# Nanobody substitutions against a bacterial S23 ribosomal protein

The nanobody covered a mostly helical surface of the bacterial S23 ribosomal protein, where a hydrophobic patch lay among charged and polar side chains. Binding was judged from predicted structures, so both the structures and the outcomes were computed rather than measured.

Target sequence: MSNFRNLLIWQKAMALVTRIYTATGSFPKEEMFGLTSQIRRCGVSIPSNIAEGYGRSANAEMIRFLNIATGSLFELQTQLEIAYNVSYISEEIFNNLIQDTRELEIMLVSFTNKIKQRN

Starting nanobody: EVQLLESGGGLVQPGGSLRLSCAASGRPISSLYMAWFRQAPGKERELVSEISRGGSTDYADSVKGRFTISRDNSKNTLYLQMNSLKPEDTAVYYCNAVYVGEKGNKEYWGQGTLVTVSS

Backbone model:
Amino acid sequence: MSNFRNLLIWQKAMALVTRIYTATGSFPKEEMFGLTSQIRRCGVSIPSNIAEGYGRSANAEMIRFLNIATGSLFELQTQLEIAYNVSYISEEIFNNLIQDTRELEIMLVSFTNKIKQRN
Amino acid sequence: EVQLLESGGGLVQPGGSLRLSCAASGRPISSLYMAWFRQAPGKERELVSEISRGGSTDYADSVKGRFTISRDNSKNTLYLQMNSLKPEDTAVYYCNAVYVGEKGNKEYWGQGTLVTVSS
């Protein structure tokens, strides 16, 4: 019924969310409703909006939600860099997470461009 | 609950300019993914431009270089500056907002404002 689960971009986004929750699990308690919450919310937004867009019948609406997912991914990249700059995550964890986000970014942009060219 | 009210449409000659406004209420515009759509008679609704919560913008190829999306957070208003207008830009223009919340997305539409480009 819902075939968005077969999309590689959705599967990679879901795996990224799991890694985000693991990485933010050791953040200071005072960040629970600050940076921790913001990073997790942006992470969850990515696969959620991929699924929402895929469920739309009109290409314009599909593109709309794929672009929201991409925007959330850019916000996540920024928040991860902030977390690194304030020493909440190690350089190794930061580099691995950022690489995951960039792989997803390339796939998202490519998928969105294919939808734009369906005319 | 978010409400959107468009204004600024009208009749303009080819080559002219118009500025559309979308006054938002109910939530800060900075917390929303905002967009302009348009629909010409007998055609599918198309995405014209969008702006992420972080301010990143995107444009349909047909309007790049001519249209500029912007927002004023202090007035809670989204704008579309339309320059070098062509008869092909004739359409009803709709403001769109998406709130990405814990219980899923909520999508909001304005009633539209008519832009006619004609000699």
């Amino acid at each position: 019924m819902s075939n968005f689960r077969n999309l590689l971009i959705w599967q990679k986004a879901m795996a990224l969310v799991t890694r985000i929750y693991t990485a933010t699990g050791s953040f200071p308690k005072e960040e629970m409703f600050g940076l921790t919450s913001q990073i997790r919310r942006c992470g969850v937004s990515i696969p959620s909006n991929i699924a929402e867009g895929y469920g739309r019948s009109a290409n314009a609406e599909m593109i709309r939600f794929l672009n929201i997912a991409t925007g959330s991914l850019f916000e996540l990249q920024t928040q991860l860099e902030i977390a690194y700059n304030v020493s909440y995550i190690s350089e190794e964890i930061f580099n691995n997470l950022i690489q995951d986000t960039r792989e997803l970014e390339i796939m998202l942009v490519s998928f969105t461009n294919k939808i734009k060219q369906r005319n | 609950e978010v409400q959107l009210l468009e204004s600024g449409g009208g009749l303009v000659q080819p080559g002219g300019s118009l500025r559309l406004s979308c006054a938002a209420s109910g939530r800060p515009i900075s917390s929303l993914y905002m967009a302009w759509f348009r629909q010409a008679p007998g055609k599918e609704r198309e995405l014209v431009s969008e702006i992420s919560r972080g301010g990143s913008t995107d444009y349909a190829d047909s309007v790049k270089g001519r249209f500029t999306i912007s927002r004023d957070n202090s007035k809670n208003t989204l704008y579309l500056q339309m320059n070098s207008l062509k008869p092909e830009d004739t359409a009803v223009y709709y403001c769109n907002a998406v709130y990405v919340g814990e219980k899923g997305n909520k999508e909001y539409w304005g009633q539209g404002t008519l832009v006619t480009v004609s000699s």

Numbering runs sequentially along each chain, without an antibody scheme. Target residues are marked as such, and all others belong to the nanobody.

At the start, Y33, A35, F37, E50 and N96 surrounded target R64, while V98 rested on target F65 and I68. Salt bridges joined R53, D58 and E107 to target E75, K116 and R56, respectively. Each round was built on, and compared with, the best sequence so far, called the working design.

## Round 1: M34N/R53N/V100Y

M34N/R53N/V100Y was predicted to weaken binding. R53 in CDR2 had paired with target E75, a salt bridge that neutral asparagine cannot form. M34 in CDR1 and V100 in CDR3 had only grazed the target. The variant had no reliable pose, so its contacts could not be assessed.

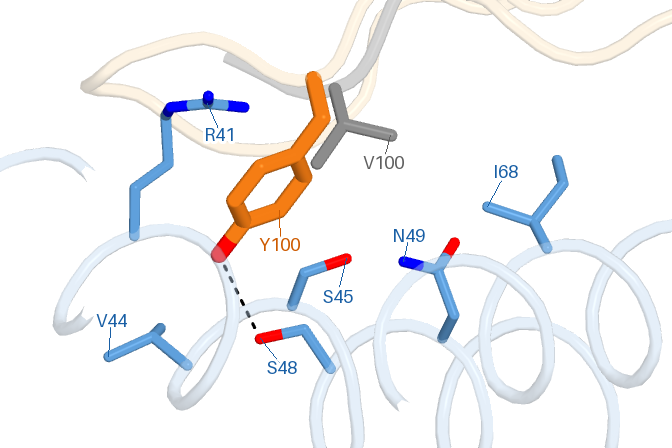
V100Y near target S45, N49 and I68, with the old side chain gray, the new one orange and target residues blue. Here and below, any dashes link polar atoms that lie close in one sampled model; the description keeps to bonds found in a majority of the models.

## Round 2: M34E/N96W/N105T

With M34E/N96W/N105T, computed binding went down. In CDR3, N96 had hydrogen-bonded to target R64, and N105 to target N49 and E52. Bulky tryptophan and short, branched threonine may have disrupted these bonds, but the model could not place the variant with confidence.

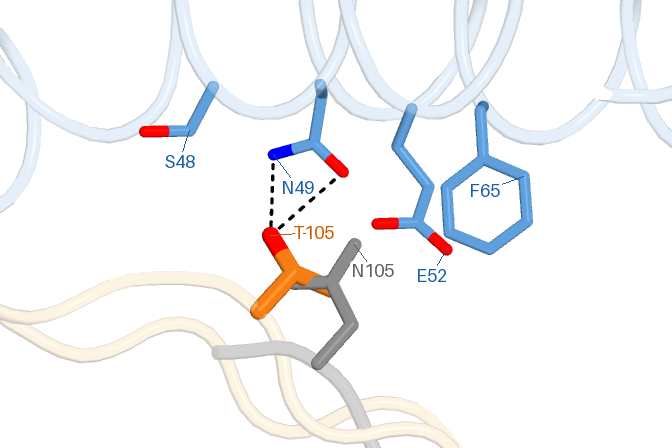
N105T beside target N49, E52 and F65.

## Round 3: A97E/N105M

A97E/N105M reduced predicted binding, again leaving no dependable pose. Methionine lacks the amide with which N105 bonded to target N49 and E52. Glutamate added charge at CDR3 position 97, which had hardly touched target R64. Either could have been responsible.

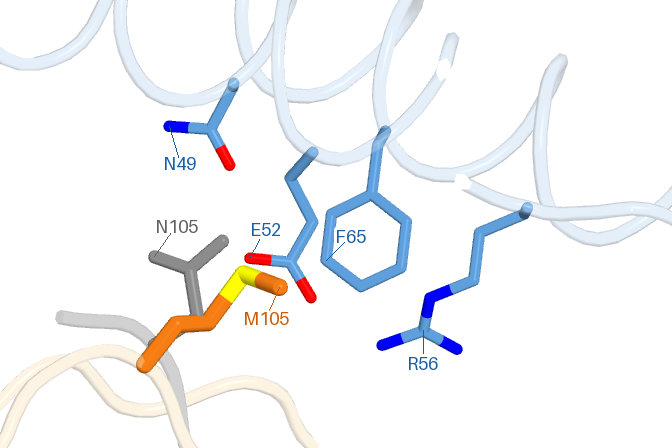
N105M laid onto the earlier pose, near target N49, E52 and F65.

## Round 4: Y33D/E50D/G54A

Y33D/E50D/G54A was predicted to strengthen binding greatly and became the working design. In CDR1, D33 kept the backbone hydrogen bond to target R64 and the packing on target I68, but lost tyrosine's bond to target S72. In CDR2, D50 retained its contacts with target R64 and N67, while A54 lay lightly against target G71, F74 and E75.

Elsewhere, framework L47 met target I63, R53 bonded to target S72, and S56 packed on target F74. The shorter side chains at 33 and 50 may have let the nanobody sit more snugly, although no substitution was tested alone.

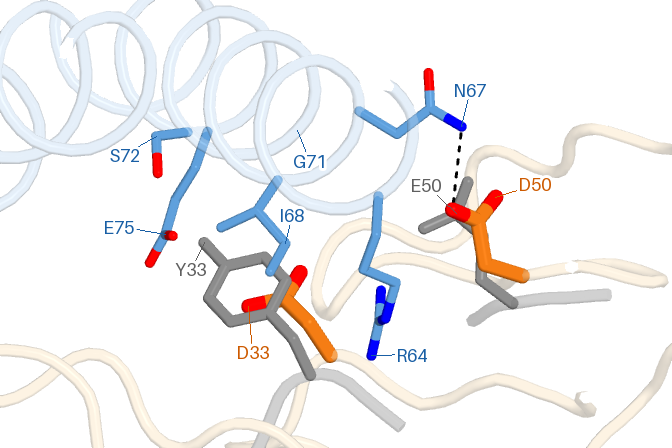
Y33D/E50D among target R64, N67, I68 and S72.

## Round 5: D58V/V100Q

Computed binding rose sharply with D58V/V100Q, and both substitutions were carried forward. V100 had made a backbone hydrogen bond to target R41. Q100 instead bonded to target S45 and N49, polar partners suited to an amide that can both donate and accept. In CDR2, V58 still packed on target N67 but gave up aspartate's hydrogen bond to it and the salt bridge to target K116.

A54 gained packing on target E75, while the D50 salt bridge to target R64 and the new R53 and S56 contacts disappeared. Losing salt bridges was thus compatible with a better prediction.

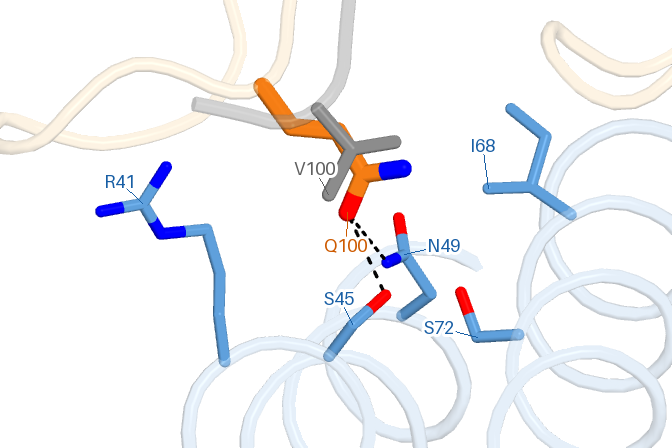
V100Q near target R41, S45 and N49.

## Round 6: V58E/V98I

V58E/V98I was predicted to destabilize the complex. E58 still lay against target N67, and the larger I98 in CDR3 added target R64 to valine's contacts with target F65 and I68. Framework R45 lost a salt bridge to target E61. That loss, or the cost of shielding a carboxylate from water, may have outweighed the extra packing.

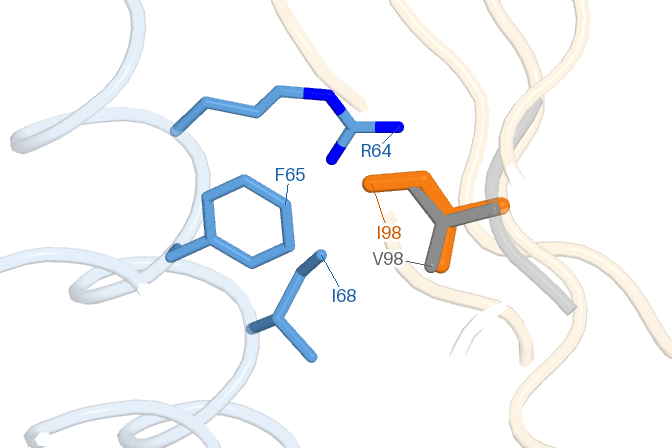
V98I against target R64, F65 and I68.

## Round 7: V98I/Q100V

V98I/Q100V left predicted binding essentially unchanged and was not adopted. I98 again reached target R64, while V100 exchanged the bonds to target S45 and N49 for a backbone bond to target R41. The pose shifted: L47 gained packing on target A60 and E61, and D50 on target R64. Meanwhile, D33 lost its backbone bond to target R64, A35 its packing there, and F37 its packing on target A60. The gains and losses apparently balanced.

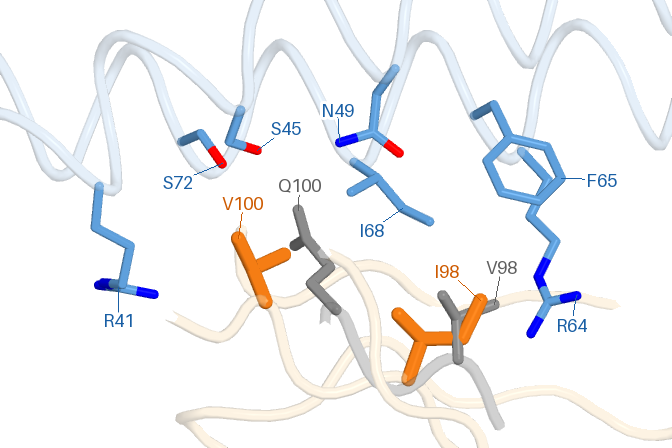
V98I/Q100V with target R41, S45, N49, R64, F65 and I68.

## Round 8: P28A/Q100V

Predicted binding was greatly reduced by P28A/Q100V. V100 only brushed target S45, N49 and I68, without the backbone bond seen in round 7, so little replaced glutamine's hydrogen bonds. R53 did regain its bond to target S72. Position 28 in CDR1 made no consistent contact with either residue, though removing proline might have loosened the loop.

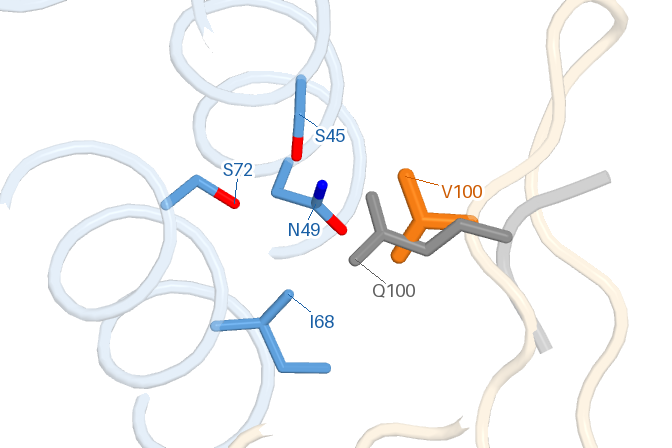
Q100V near target S45, N49 and I68.

## Round 9: D33Y/E107D

D33Y/E107D was predicted to weaken binding substantially. Y33 recovered its hydrogen bond to target S72, D50 its salt bridge to target R64, and N105 its packing on target F65, while A54 lost its packing on target E75. In CDR3, D107 still paired with target R56 but lay close to the like charge of target E52. Repulsion there, or the restored bulk at 33, could explain the decline.

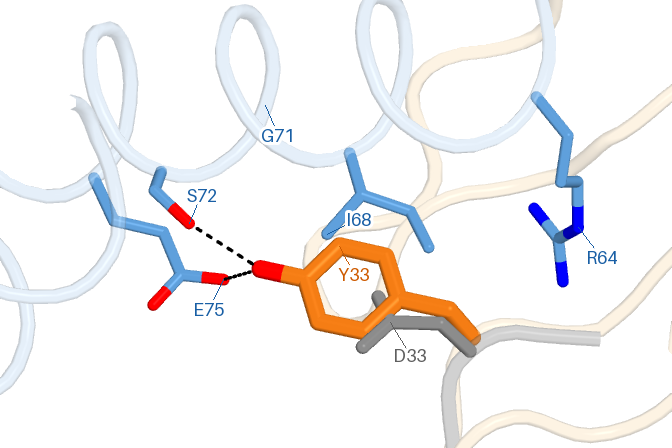
D33Y beside target R64, I68 and S72.

## Round 10: M34Q/A35E/R53N

Computed binding fell steeply with M34Q/A35E/R53N, and no credible pose emerged. A35 in CDR1 had packed against target R64, where glutamate, despite its complementary charge, may not have fitted. The variant also changed the marginally contacting M34 and removed the charge that paired R53 with target E75.

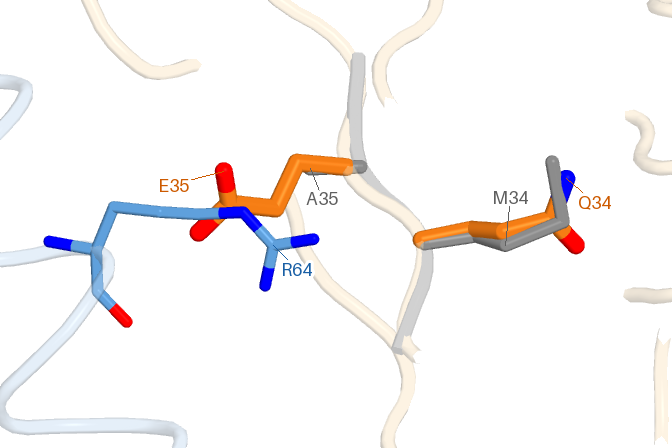
A35E/M34Q laid onto the earlier pose, beside target R64.

## Round 11: D50M/E107H

D50M/E107H was predicted to destabilize the complex severely. D50 had hydrogen-bonded to target N67, and E107 had paired with target R56. Methionine is a poor hydrogen-bond partner and histidine carries no negative charge, but the uncertain pose left the cause unresolved.

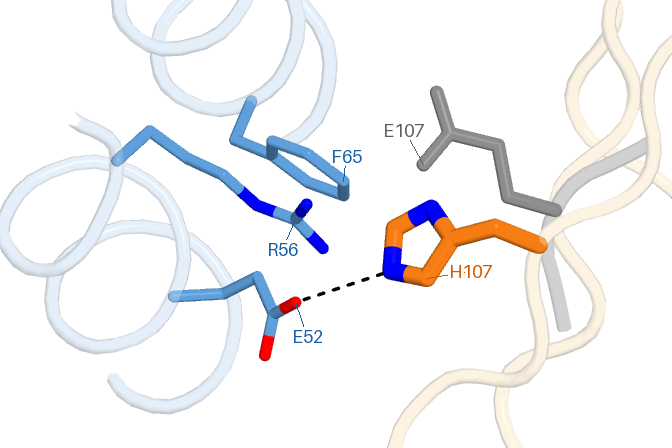
E107H near target E52, R56 and F65.

## Round 12: P28A/V58E/V98I

For P28A/V58E/V98I, predicted binding was reduced. A28 made no lasting contact, and I98 again extended its packing to target R64. E58 stayed on target N67 and formed a salt bridge to target K116, while E102 formed another to target R41. These added contacts did not explain the decline.

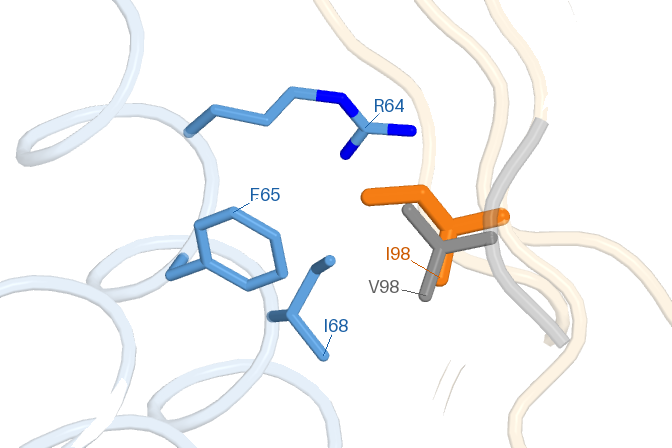
V98I with target R64, F65 and I68.

## Round 13: M34V/V98I

M34V/V98I lowered computed binding. Like methionine, V34 scarcely reached target R64, and I98 packed on target R64, F65 and I68. The contacts offered no clear cause. Position 34 usually faces a nanobody's core, so valine may have altered the support for CDR1.

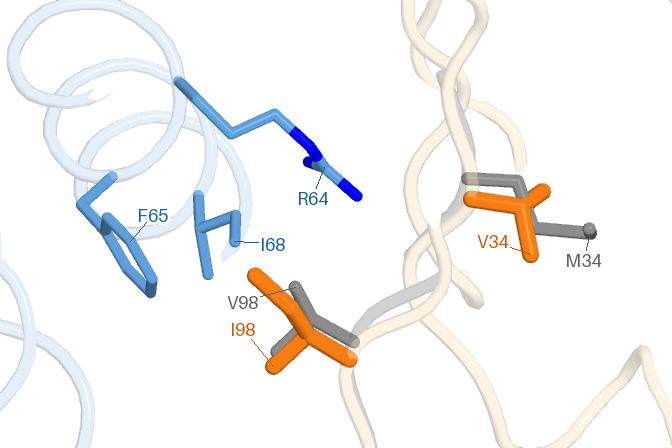
V98I/M34V near target R64, F65 and I68.

## Round 14: D50Q/A54Q

D50Q/A54Q was predicted to weaken binding. Q50 kept the contacts with target N67 and added packing on target R64, while Q54 added a hydrogen bond to target E75. However, E107 now lay near target E61, another acid. The longer side chains may have nudged the nanobody into a less favorable fit.

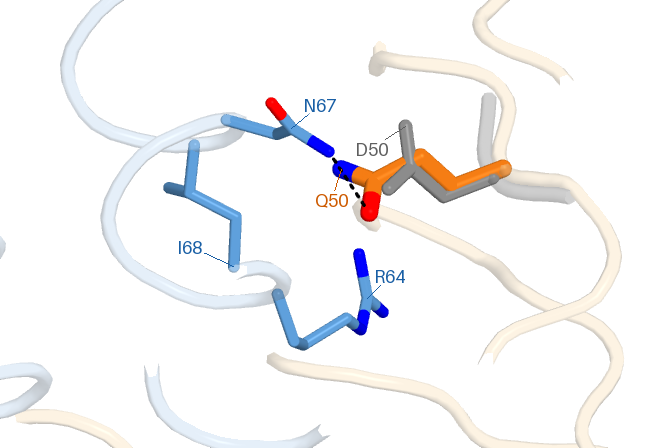
D50Q beside target R64, N67 and I68.

## Round 15: D33G/A54N/V98Y

Predicted binding dropped markedly with D33G/A54N/V98Y, and the complex could not be modelled confidently. Glycine removed the side chain beside target I68, and asparagine enlarged the residue resting on target E75. Tyrosine may have been too large for valine's place against target F65 and I68.

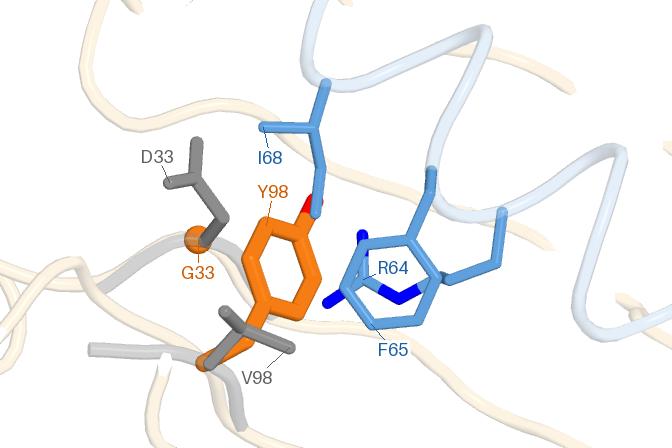
V98Y/D33G laid onto the earlier pose, near target R64, F65 and I68.

## Round 16: D50E/V58D/Q100V

D50E/V58D/Q100V, which restored three starting residues, greatly reduced predicted binding. E50 and D58 formed salt bridges to target R64 and K116, but position 58 lost its packing on target N67. V100 packed on target S45 without glutamine's hydrogen bonds. Among other changes, E107 approached target E52 and R45 lost its bridge to target E61. The recovered ion pairs apparently did not compensate.

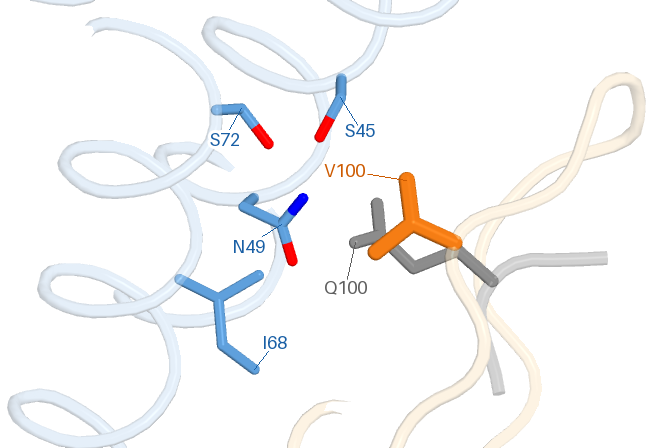
Q100V with target S45, N49 and I68.

## Round 17: D33Y/D50E/Q100P

With D33Y/D50E/Q100P, computed binding went far down and no trustworthy pose remained. Larger residues returned to the positions beside target I68 and N67. Proline could not reproduce glutamine's bonds to target S45 and N49, and may also have bent CDR3.

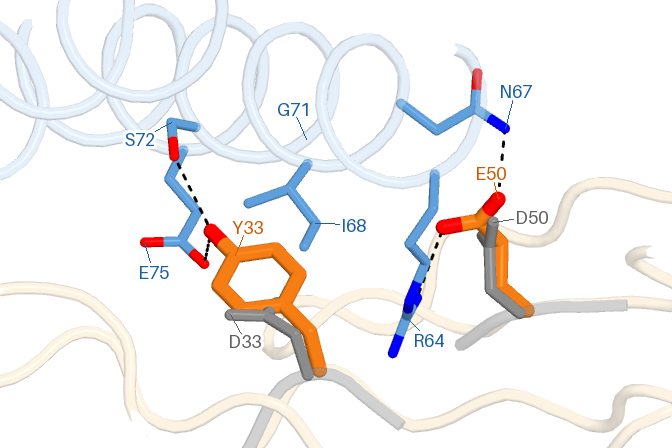
D33Y/D50E among target R64, N67, I68 and S72.

## Round 18: R53Y/S56Y

R53Y/S56Y improved predicted binding, and this CDR2 pair entered the working design. Y53 replaced the salt bridge to target E75 with packing. Whereas S56 had hardly reached target F74, Y56 packed on target F74 and E75 and hydrogen-bonded to target T78. The broad rings and the hydroxyl probably outweighed the lost contacts, which included R45 with target E61 and A54 with target E75.

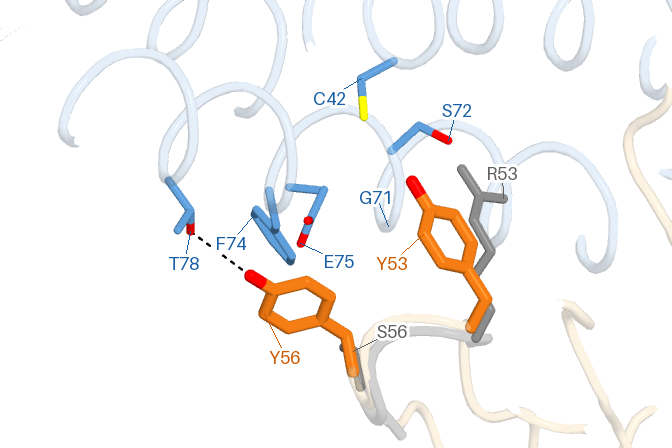
R53Y/S56Y beside target F74, E75 and T78.

## Round 19: Y56K/N105Q

Y56K/N105Q was predicted to destabilize the complex considerably. K56 retained packing on target F74 but lost the contacts with target E75 and T78. Q105 still bonded to target N49 but no longer engaged target E52. Both positions lost interactions, so either could have contributed.

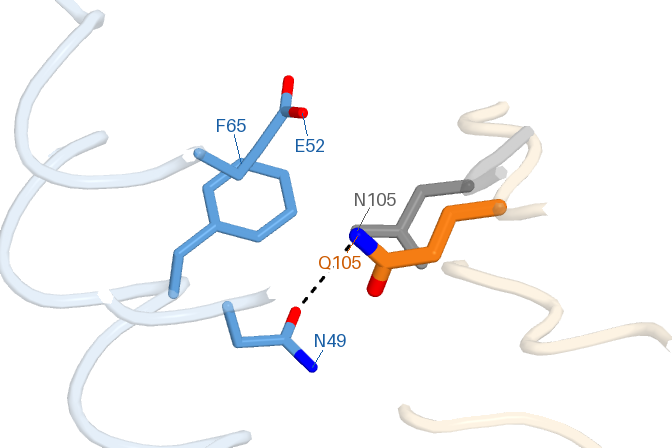
N105Q near target N49, E52 and F65.

## Final design and target preferences

The best design came from round 18 and carried Y33D/E50D/R53Y/G54A/S56Y/D58V/V100Q. Its interface was modelled with confidence, and its predicted binding was far stronger than at the start.

Final nanobody: EVQLLESGGGLVQPGGSLRLSCAASGRPISSLDMAWFRQAPGKERELVSDISYAGYTVYADSVKGRFTISRDNSKNTLYLQMNSLKPEDTAVYYCNAVYQGEKGNKEYWGQGTLVTVSS

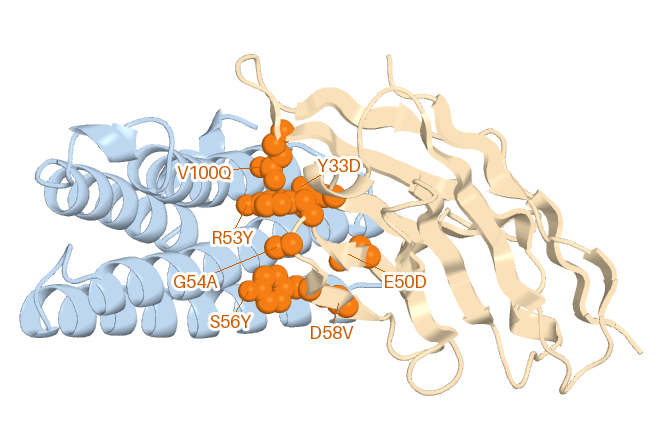
The final complex, with the target pale blue, the nanobody pale orange and side chains that differ from the start as orange spheres.

Because substitutions were always made together, preferences at single positions are inferences. Around target R64, N67 and I68, the predictions favored compact side chains: aspartate at 33 and 50, alanine at 35 and valine at 58, supported by N96 and framework F37 and L47. Valine at 98 suited target F65 and I68, and no variant with a larger residue there improved predicted binding.

At target F74, E75 and T78, the predictions favored tyrosines at 53 and 56. The polar patch of target S45, N49 and E52 was best served by the amides of Q100 and N105, with E107 pairing with target R56.

The predictions argued against replacing M34, N105 or E107, lengthening the side chain at 50, or bringing acids close to target E52 and E61. Extra salt bridges were an unreliable guide. The favored designs combined compact central residues, well-placed hydrogen bonds and aromatic packing at the edge.